Mutations in a minibinder against a bacterial DUF2958 domain-containing protein

Target, a bacterial DUF2958 domain-containing protein: MTVNDLEVSTFQKRPCYRYIRTADKLPALGSGARVARVKLFDPCSGWTWYLAEYDPETRQAYGVVVGKETEQGYFDMGELVSHRSNGFGLPIERDLHWTPCPLSEIAGAS

Starting binder, 67 residues: SLYERLRRDTEKVYEELKKNGIKPSYEEFYRIVVKELAKYPEYMTEEGAEILTEVIREVAEEYGVGQ

Structure prediction before any mutation:
């Protein structure tokens, strides 16, 4: 884990994949940001997380969660980092070619 | 080796998508590969999962998937 990595996969002993980096420029919780700068997804389901704000101290993110329903709100990065799919046991994955876009375009949720 | 088999099969998924004119996003490619390779129980191990996460990233990067 490097100083520039804020959240990394724990799937492998040596992190090969970064979920959140300092360079992602995710604003602090409560700043009012509504741009999804990071997209994470479960490769074994339809669940997807779009991050607009993040607090490395509490490891809480704010954005949109797409699952059985689409909801805007807070979610815990500690849970995502530790998540493993049923069956294959795969971790949550970061969309490596995601272009930031407004949260309103993703779900319209409020 | 397990790595060579997983890489070859992941590349086959890419080549089939390309043959059919499909240009998936990174997320779409990842999910398709996982779905197809889960059909082989010999890949459904802790070692297989670890290798597959690396292989998919490598193949996507090499062939420009999602770009």
């Amino acid at each position: 884990m490097t100083v520039n990595d804020l959240e990394v996969s724990t799937f492998q002993k040596r992190p090969c994949y970064r979920y959140i980096r300092t360079a992602d420029k995710l604003p602090a919780l409560g700043s009012g940001a509504r741009v999804a700068r990071v997209k994470l997804f479960d490769p074994c389901s339809g669940w997807t997380w779009y991050l607009a704000e993040y607090d490395p101290e509490t490891r809480q993110a704010y954005g949109v969660v797409v699952g059985k329903e689409t909801e805007q709100g807070y979610f815990d990065m500690g849970e995502l980092v530790s998540h493993r799919s049923n069956g294959f046991g795969l971790p949550i994955e970061r969309d490596l070619h995601w272009t930031p876009c407004p949260l309103s375009e993703i779900a319209g949720a409020s | 080796s397990l790595y060579e088999r997983l890489r070859r099969d992941t590349e086959k998924v890419y080549e089939e998508l390309k043959k059919n004119g499909i240009k998936p996003s990174y997320e779409e490619f990842y999910r398709i590969v996982v779905k197809e390779l889960a059909k082989y129980p010999e890949y459904m191990t802790e070692e297989g999962a670890e290798i597959l996460t690396e292989v998919i990233r490598e193949v996507a990067e090499e062939y420009g998937v999602g770009q």

The site on the target was mostly loop. It included Phe41 on a strand, the adjoining loop from Asp42 to Trp47, a hydrophobic patch around Phe88 and Leu90, the stretch from Glu93 to His97, and Phe11. The binder met it with its second and third helices, the loop between them and its C-terminal residue. All structures and binding outcomes here are in silico predictions, not measurements. Each variant was made from the working design, the best one up to that point, and compared with it.

The first variant carried p.Tyr30Arg. Binder Tyr30, in helix 2, had rested against target Phe41, Pro43 and Glu93 and hydrogen bonded to the glutamate. The variant was predicted to bind far more loosely than the starting design and was dropped. No reliable pose emerged. Although arginine could in principle pair with Glu93, it probably could not replace the ring against Phe41 and Pro43.

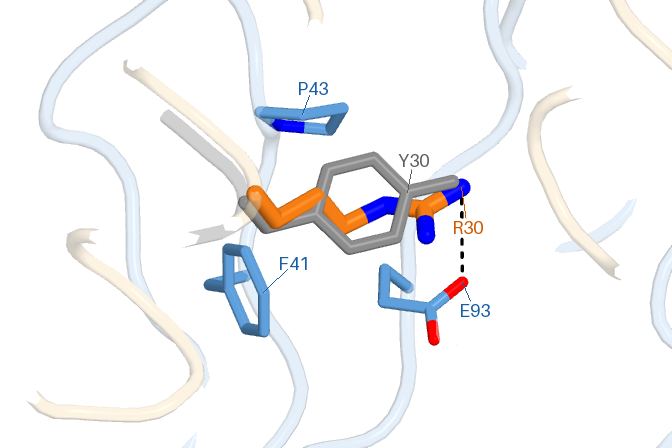
Binder p.Tyr30Arg, with the old side chain in gray, the new one in orange, and target Phe41, Pro43 and Glu93 in blue. The close-ups each come from a single predicted structure, whose polar contacts are dashed; the description keeps to bonds found in a majority of the models.

Next, p.Glu27Pro and p.Ala38Ser were made together in helix 2. Binder Glu27 had touched target Phe41 and formed a salt bridge with Lys39, but lay near the like charge of Asp95. Binder Ala38 had touched target Phe88. The modelled hold on the target was far stronger, and this became the working design. Pro27 sat against target Phe41 and Asp95, while Ser38 kept the Phe88 contact. Relief of charge repulsion may have outweighed the lost salt bridge, though neither mutation was tested alone.

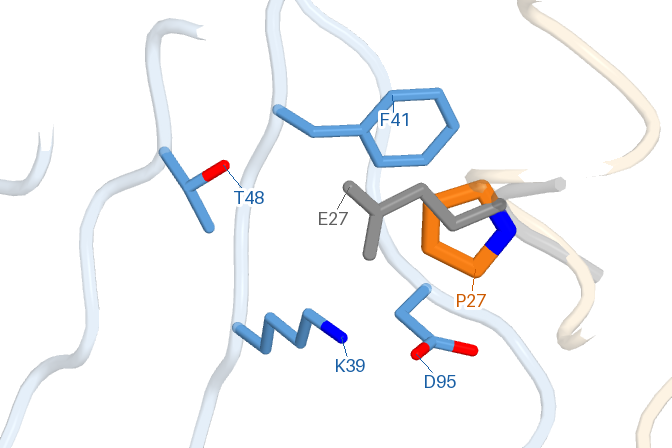
Binder p.Glu27Pro with target Lys39, Phe41, Thr48 and Asp95.

The pair p.Ser38Asp and p.Arg57Gln replaced the binder serine beside target Phe88 and a helix 3 arginine that lay on target Leu96. Following these mutations, the binder was predicted to bind much more weakly, and neither was kept. Asp38 only grazed Phe88, and Gln57 hydrogen bonded to target Arg14. Other binder contacts with target Phe88, Leu96 and His97 disappeared. A carboxylate beside an aromatic face is a plausible cost, but the two effects could not be separated.

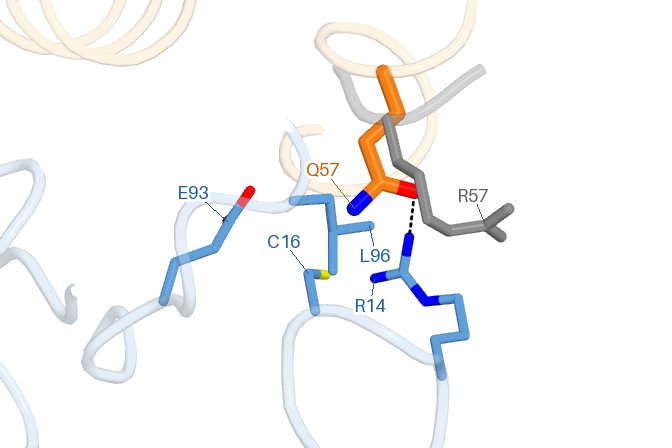
Binder p.Arg57Gln with target Arg14, Cys16, Glu93 and Leu96.

Another variant combined p.Arg31Ala and p.Gln67Glu. Binder Arg31, in helix 2, had lain against target Phe41, Pro43 and Gly46, hydrogen bonding to Thr48 and to the backbone of Asp42, Ser45 and Trp47. The binder's terminal Gln67 had touched target His97. Together the mutations strongly disfavored computed binding and were discarded. The binder could not be placed with confidence. Alanine's side chain offers no hydrogen bonds, so losing the arginine network was the likelier cause, although Glu67 may have contributed.

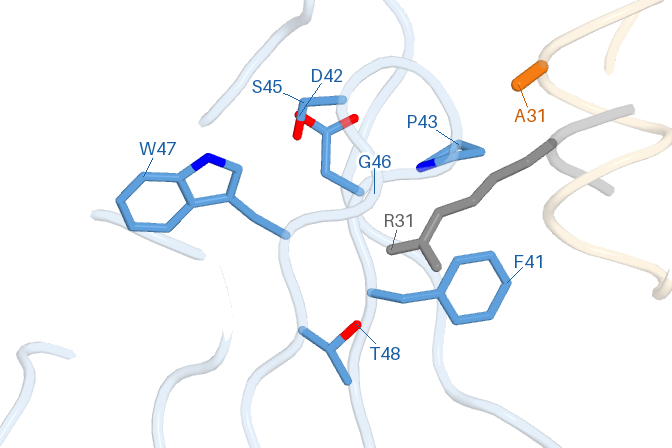
Binder p.Arg31Ala with target Phe41, Asp42, Pro43, Ser45, Gly46, Trp47 and Thr48.

The mutations p.Pro27Lys and p.Tyr43Trp changed the binder proline that met target Phe41 and Asp95, and a binder loop tyrosine that met target Phe88. In predicted binding, the working design kept a large advantage. Lys27 touched target Phe41 and Gly46 and hydrogen bonded to Thr48 and the Gly46 backbone, while Trp43 covered target Phe88 and Leu90. Binder Arg31 left Phe41 and rearranged its backbone bonds, and binder Tyr30 lost its bond to target Glu93. The lysine may have crowded the arginine's site.

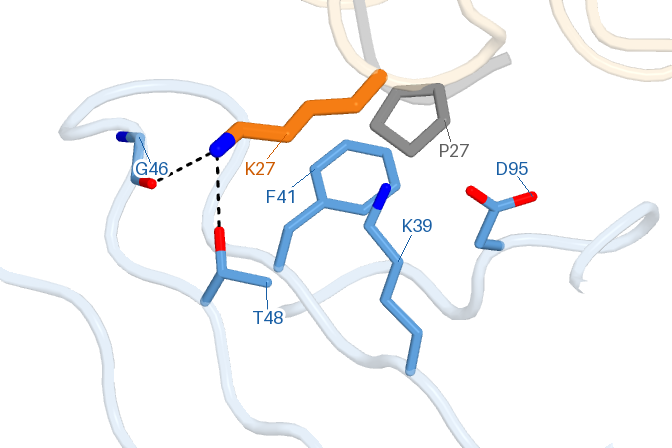
Binder p.Pro27Lys with target Lys39, Phe41, Gly46, Thr48 and Asp95.

Then came p.Tyr26Asp with p.Glu50His. Binder Tyr26, in helix 2, had nestled among target Phe41, Asp95, Leu96 and His97, and binder Glu50, in helix 3, had touched target Phe11. This variant was expected to be far looser than the working design and was set aside. It gave no trustworthy pose. Aspartate would remove a broad ring and put a negative charge near Asp95, which may explain the result, though the histidine's share was unknown.

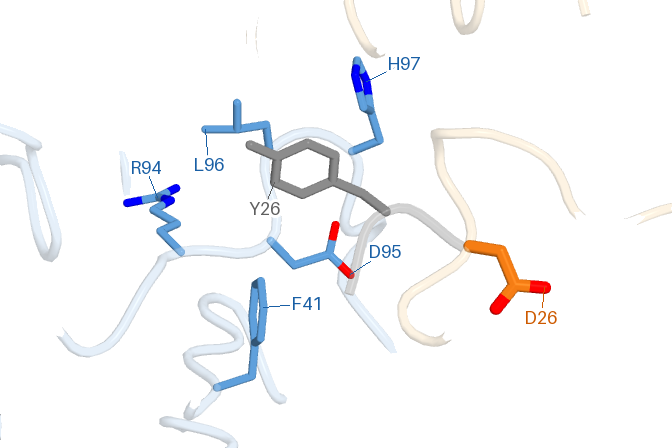
Binder p.Tyr26Asp, laid onto the earlier design's pose, with target Phe41, Arg94, Asp95, Leu96 and His97.

The same binder positions received p.Tyr26Thr and p.Glu50Arg, again replacing the ring between target Phe41 and His97 and the glutamate on target Phe11. The predicted hold was much weaker, so the working design stood. Of the tyrosine's partners, Thr26 reached only His97, while Arg50 still met Phe11. The binder shifted, bringing its Lys23 to target His97 and its Ser25 to target Leu96, while its Arg31 lost contacts with target Phe41, Asp42 and Pro43. The large ring may have helped hold helix 2 in register.

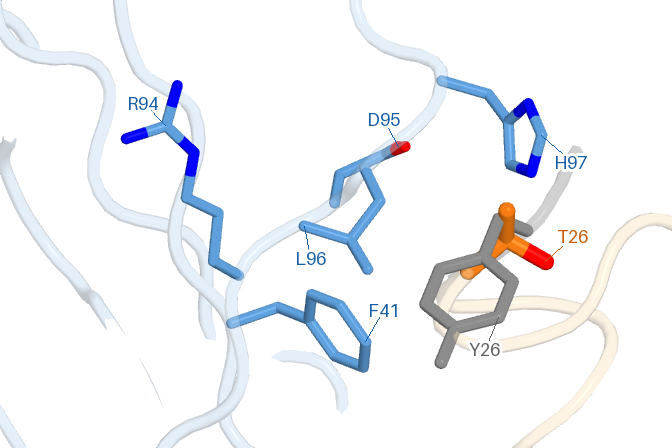
Binder p.Tyr26Thr with target Phe41, Arg94, Asp95, Leu96 and His97.

The mutation p.Tyr30Arg was then made in the binder carrying Pro27 and Ser38, where Tyr30 still touched target Phe41 and Pro43 and bonded to Glu93. With this change, the binder was modelled as binding far more weakly, and tyrosine stayed. Once again no dependable pose appeared, suggesting that the two retained mutations could not make up for the missing ring.

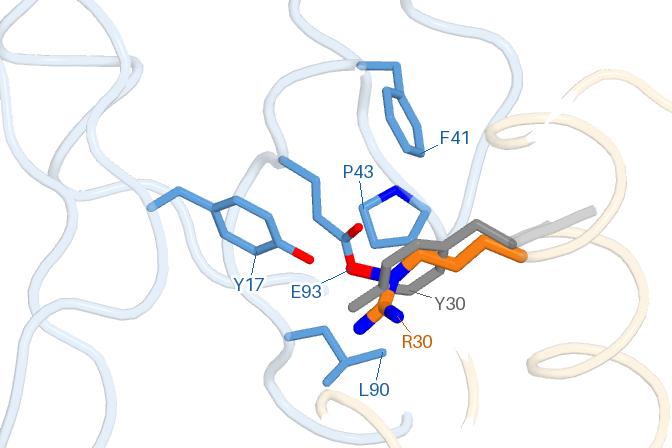
Binder p.Tyr30Arg with target Tyr17, Phe41, Pro43, Leu90 and Glu93.

In the next variant, p.Val34Ala and p.Gln67Ala shortened a helix 2 valine that lay on target Phe88 and Leu90 and the terminal glutamine on target His97. The pair disfavored predicted binding, though less severely than the earlier losses, and was not retained. Both alanines made only glancing contact. Binder Thr53 gained contacts with target Tyr17 and Pro91, and the backbone of binder Val65 bonded to His97. These additions apparently did not repay the thinner packing.

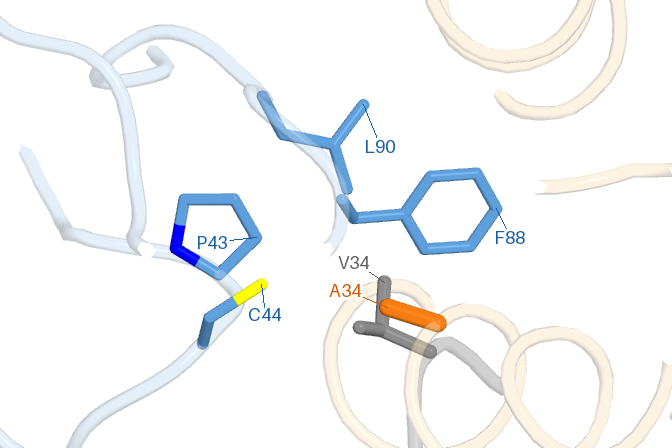
Binder p.Val34Ala with target Pro43, Cys44, Phe88 and Leu90.

On its own, p.Pro27Gly replaced the binder proline resting on target Phe41 and Asp95. The computed comparison went to the working design by a wide margin, and proline was kept. Gly27 scarcely reached either residue. Since glycine is also uncharged, avoiding repulsion was probably only part of proline's value. Its ring supplied packing and may have stiffened the start of the helix, where glycine would add flexibility.

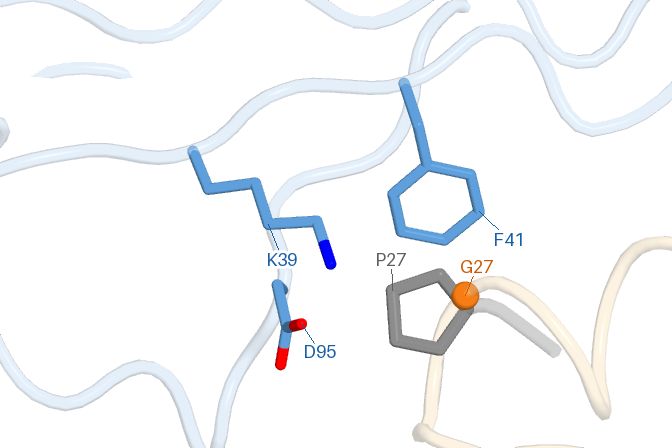
Binder p.Pro27Gly with target Lys39, Phe41 and Asp95.

The single mutation p.Tyr30Trp exchanged the binder tyrosine that touched target Phe41, Pro43 and Glu93 and hydrogen bonded to the last of these. The variant was predicted to be tighter and became the working design. Trp30 touched the same residues without the hydrogen bond, while binder Arg57 left target Leu96 and formed a salt bridge with Glu93. The larger ring probably covered the patch better, and it may have freed the glutamate for the arginine.

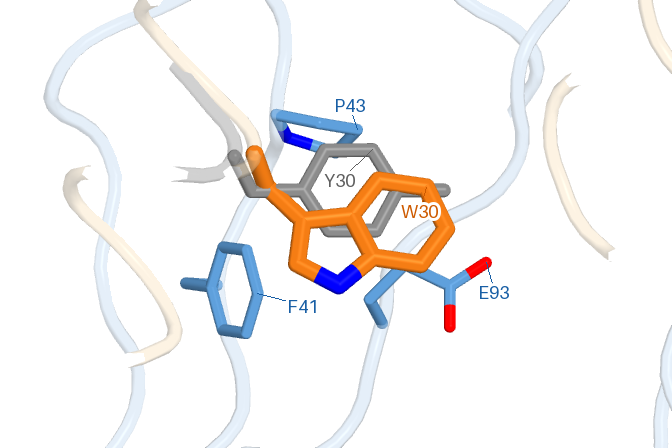
Binder p.Tyr30Trp with target Phe41, Pro43 and Glu93.

That tryptophan, lying on target Phe41, Pro43 and Glu93, was changed in turn by p.Trp30Lys. Afterward the binder was expected to bind much more weakly, so Trp30 remained. Lys30 touched Pro43 and formed a salt bridge with Glu93 but missed Phe41. Binder Tyr26 also came away from target Phe41, Asp95 and Leu96, although binder Leu37 and Tyr43 gained contact with target Phe88. As with arginine, a complementary charge seemed a poor substitute for an aromatic surface.

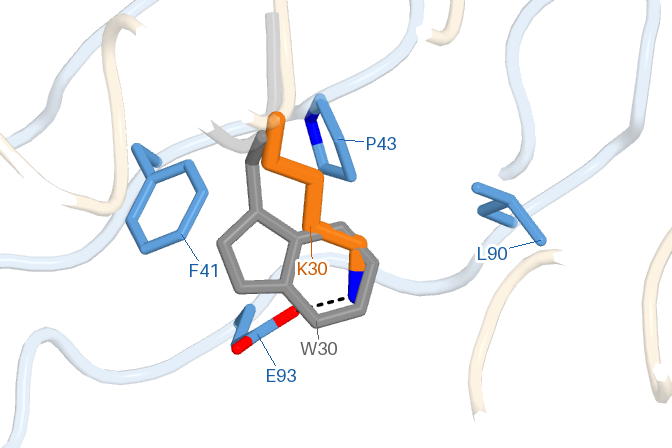
Binder p.Trp30Lys with target Phe41, Pro43, Leu90 and Glu93.

The neighboring mutations p.Tyr26Ser and p.Pro27Val altered two binder residues that shared target Phe41 and Asp95, with the tyrosine also reaching Leu96 and His97. The modelled grip was far weaker, and the variant was dropped. Ser26 had no consistent partner, and Val27 met target Phe41 and Gly46. New contacts formed elsewhere, but binder Arg31 lost its hold on target Phe41, Asp42 and Pro43. The same loss had accompanied Thr26, suggesting that a small residue there unsettles the helix.

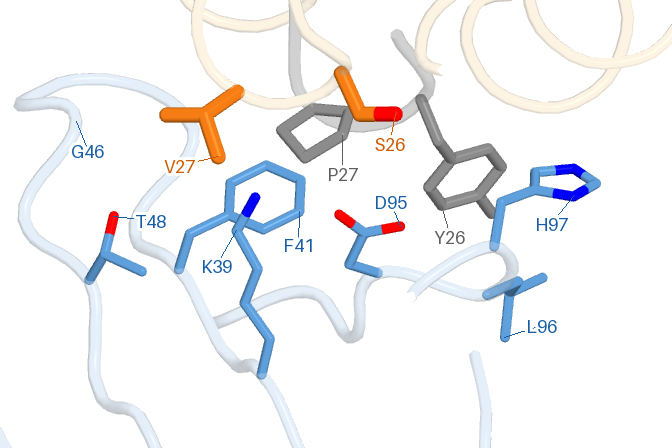
Binder p.Pro27Val and p.Tyr26Ser with target Lys39, Phe41, Gly46, Thr48, Asp95, Leu96 and His97.

Next, p.Pro27Ile and p.Arg31His replaced the binder proline on target Phe41 and Asp95 and the arginine bonded along the target's Asp42 to Thr48 segment. The combination was predicted to disfavor binding heavily and was not carried forward. Ile27 kept the proline's partners and added target Lys39. His31 made just a hydrogen bond to the target Pro43 backbone, and binder Thr53 left target Phe11. Histidine was probably too short to rebuild the network, though a cost from isoleucine could not be excluded.

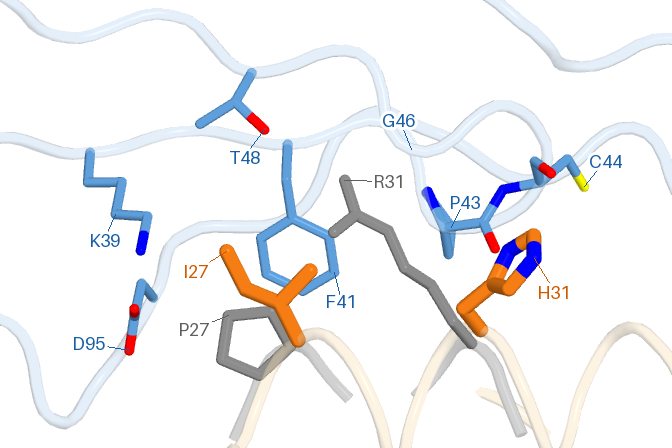
Binder p.Arg31His and p.Pro27Ile with target Lys39, Phe41, Pro43, Cys44, Gly46, Thr48 and Asp95.

In helix 3, p.Thr53Ile was paired with p.Arg57Tyr. Binder Thr53 had touched target Phe11, and binder Arg57 had lain on target Tyr17 and paired with Glu93. Predicted binding was roughly tied, and the working design was left unchanged. Ile53 met target Arg14, Leu90 and Pro91, Tyr57 met target Arg14, Pro15 and Leu96, and binder Glu54 also reached Arg14. The added packing may have offset the lost salt bridge.

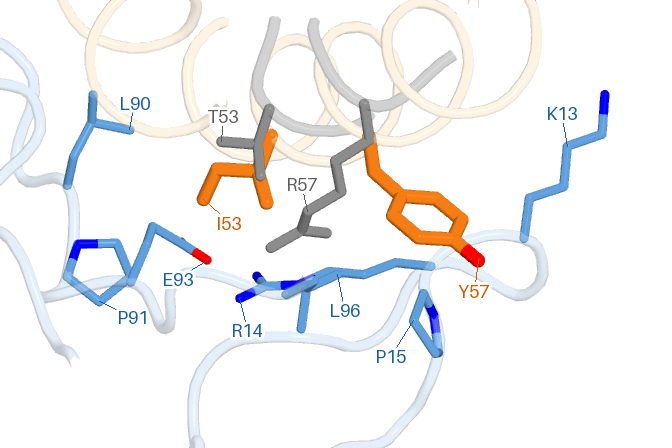
Binder p.Thr53Ile and p.Arg57Tyr with target Lys13, Arg14, Pro15, Leu90, Pro91, Glu93 and Leu96.

A further variant joined p.Pro27Leu to p.Thr53Ile, changing the binder proline on target Phe41 and Asp95 and the threonine on target Phe11. It was computed to be far looser than the working design and was discarded. Leu27 kept only Phe41, while Ile53 touched target Phe11, Leu90 and Pro91. Binder Tyr26 gained a hydrogen bond to target Glu93, but binder Arg31 came off Phe41. Because Ile53 had been tolerated alongside Tyr57, suspicion fell mainly on the leucine, without proof.

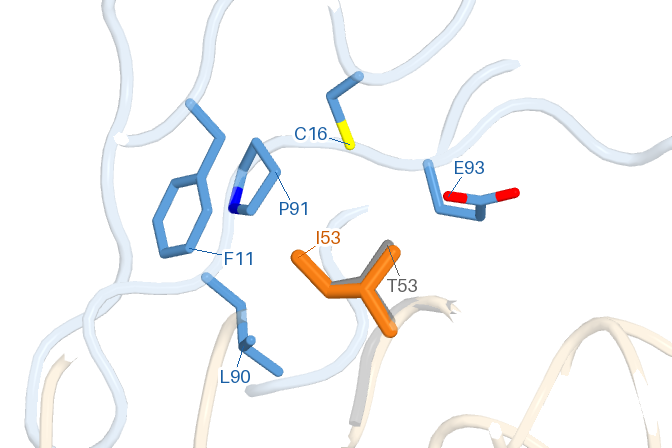
Binder p.Thr53Ile with target Phe11, Cys16, Leu90, Pro91 and Glu93.

The mutation p.Tyr26Glu, made alone, replaced the binder ring set among target Phe41, Asp95, Leu96 and His97. The binder's predicted hold was far weaker, and tyrosine was retained. The complex could not be modelled reliably, so no contacts explained the result. Lost ring packing would fit every replacement tried here, and repulsion from Asp95 may have added to the cost for the acidic ones.

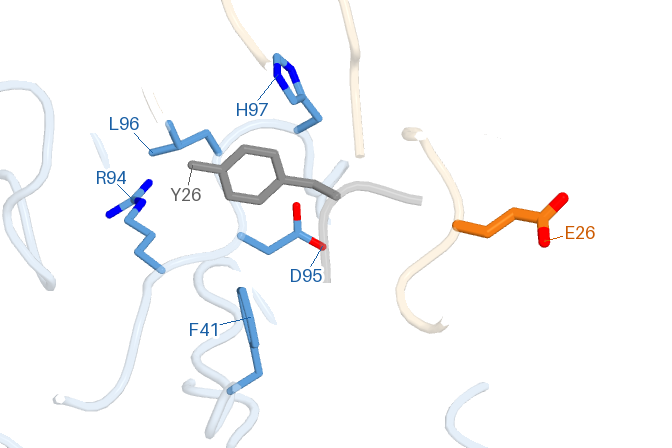
Binder p.Tyr26Glu, laid onto the earlier design's pose, with target Phe41, Arg94, Asp95, Leu96 and His97.

The best design overall carried p.Glu27Pro, p.Tyr30Trp and p.Ala38Ser. It was predicted to bind far better than the starting binder, and its interface was modelled with confidence.

Final binder: SLYERLRRDTEKVYEELKKNGIKPSYPEFWRIVVKELSKYPEYMTEEGAEILTEVIREVAEEYGVGQ

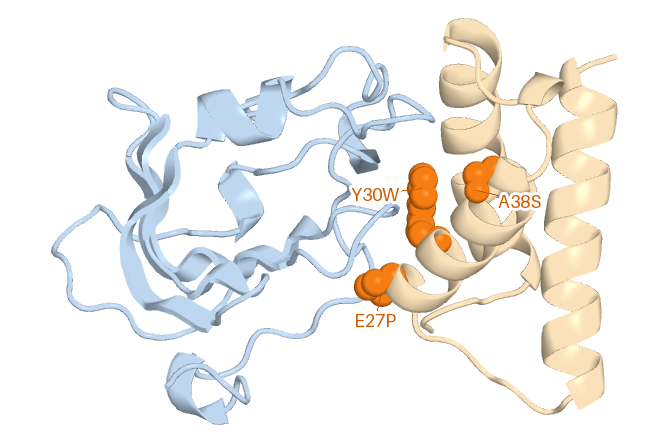
The whole final complex, with the target in pale blue, the binder in pale orange and the side chains that differ from the start as orange spheres.

Taken together, the predictions favored a binder whose helix 2 surrounded target Phe41 through positions 26, 27, 30 and 31. They preferred tyrosine at 26, reaching the target's Asp95 to His97 loop, and a compact, uncharged proline at 27. Position 30 called for a large aromatic ring, with tryptophan ahead of tyrosine, and position 31 for arginine, bonding to the backbone of the target's Asp42 to Trp47 loop. On evidence from paired mutations only, they also favored a hydrophobic valine at binder position 34 and a small neutral residue at 38 beside target Phe88, while binder positions 53 and 57 tolerated a joint change. They argued against small or acidic residues at 26, glycine at 27 and probably bulkier side chains there too, a positive charge in place of the ring at 30, and shorter residues at 31. New contacts elsewhere did not rescue predicted binding in any variant that disturbed this central group.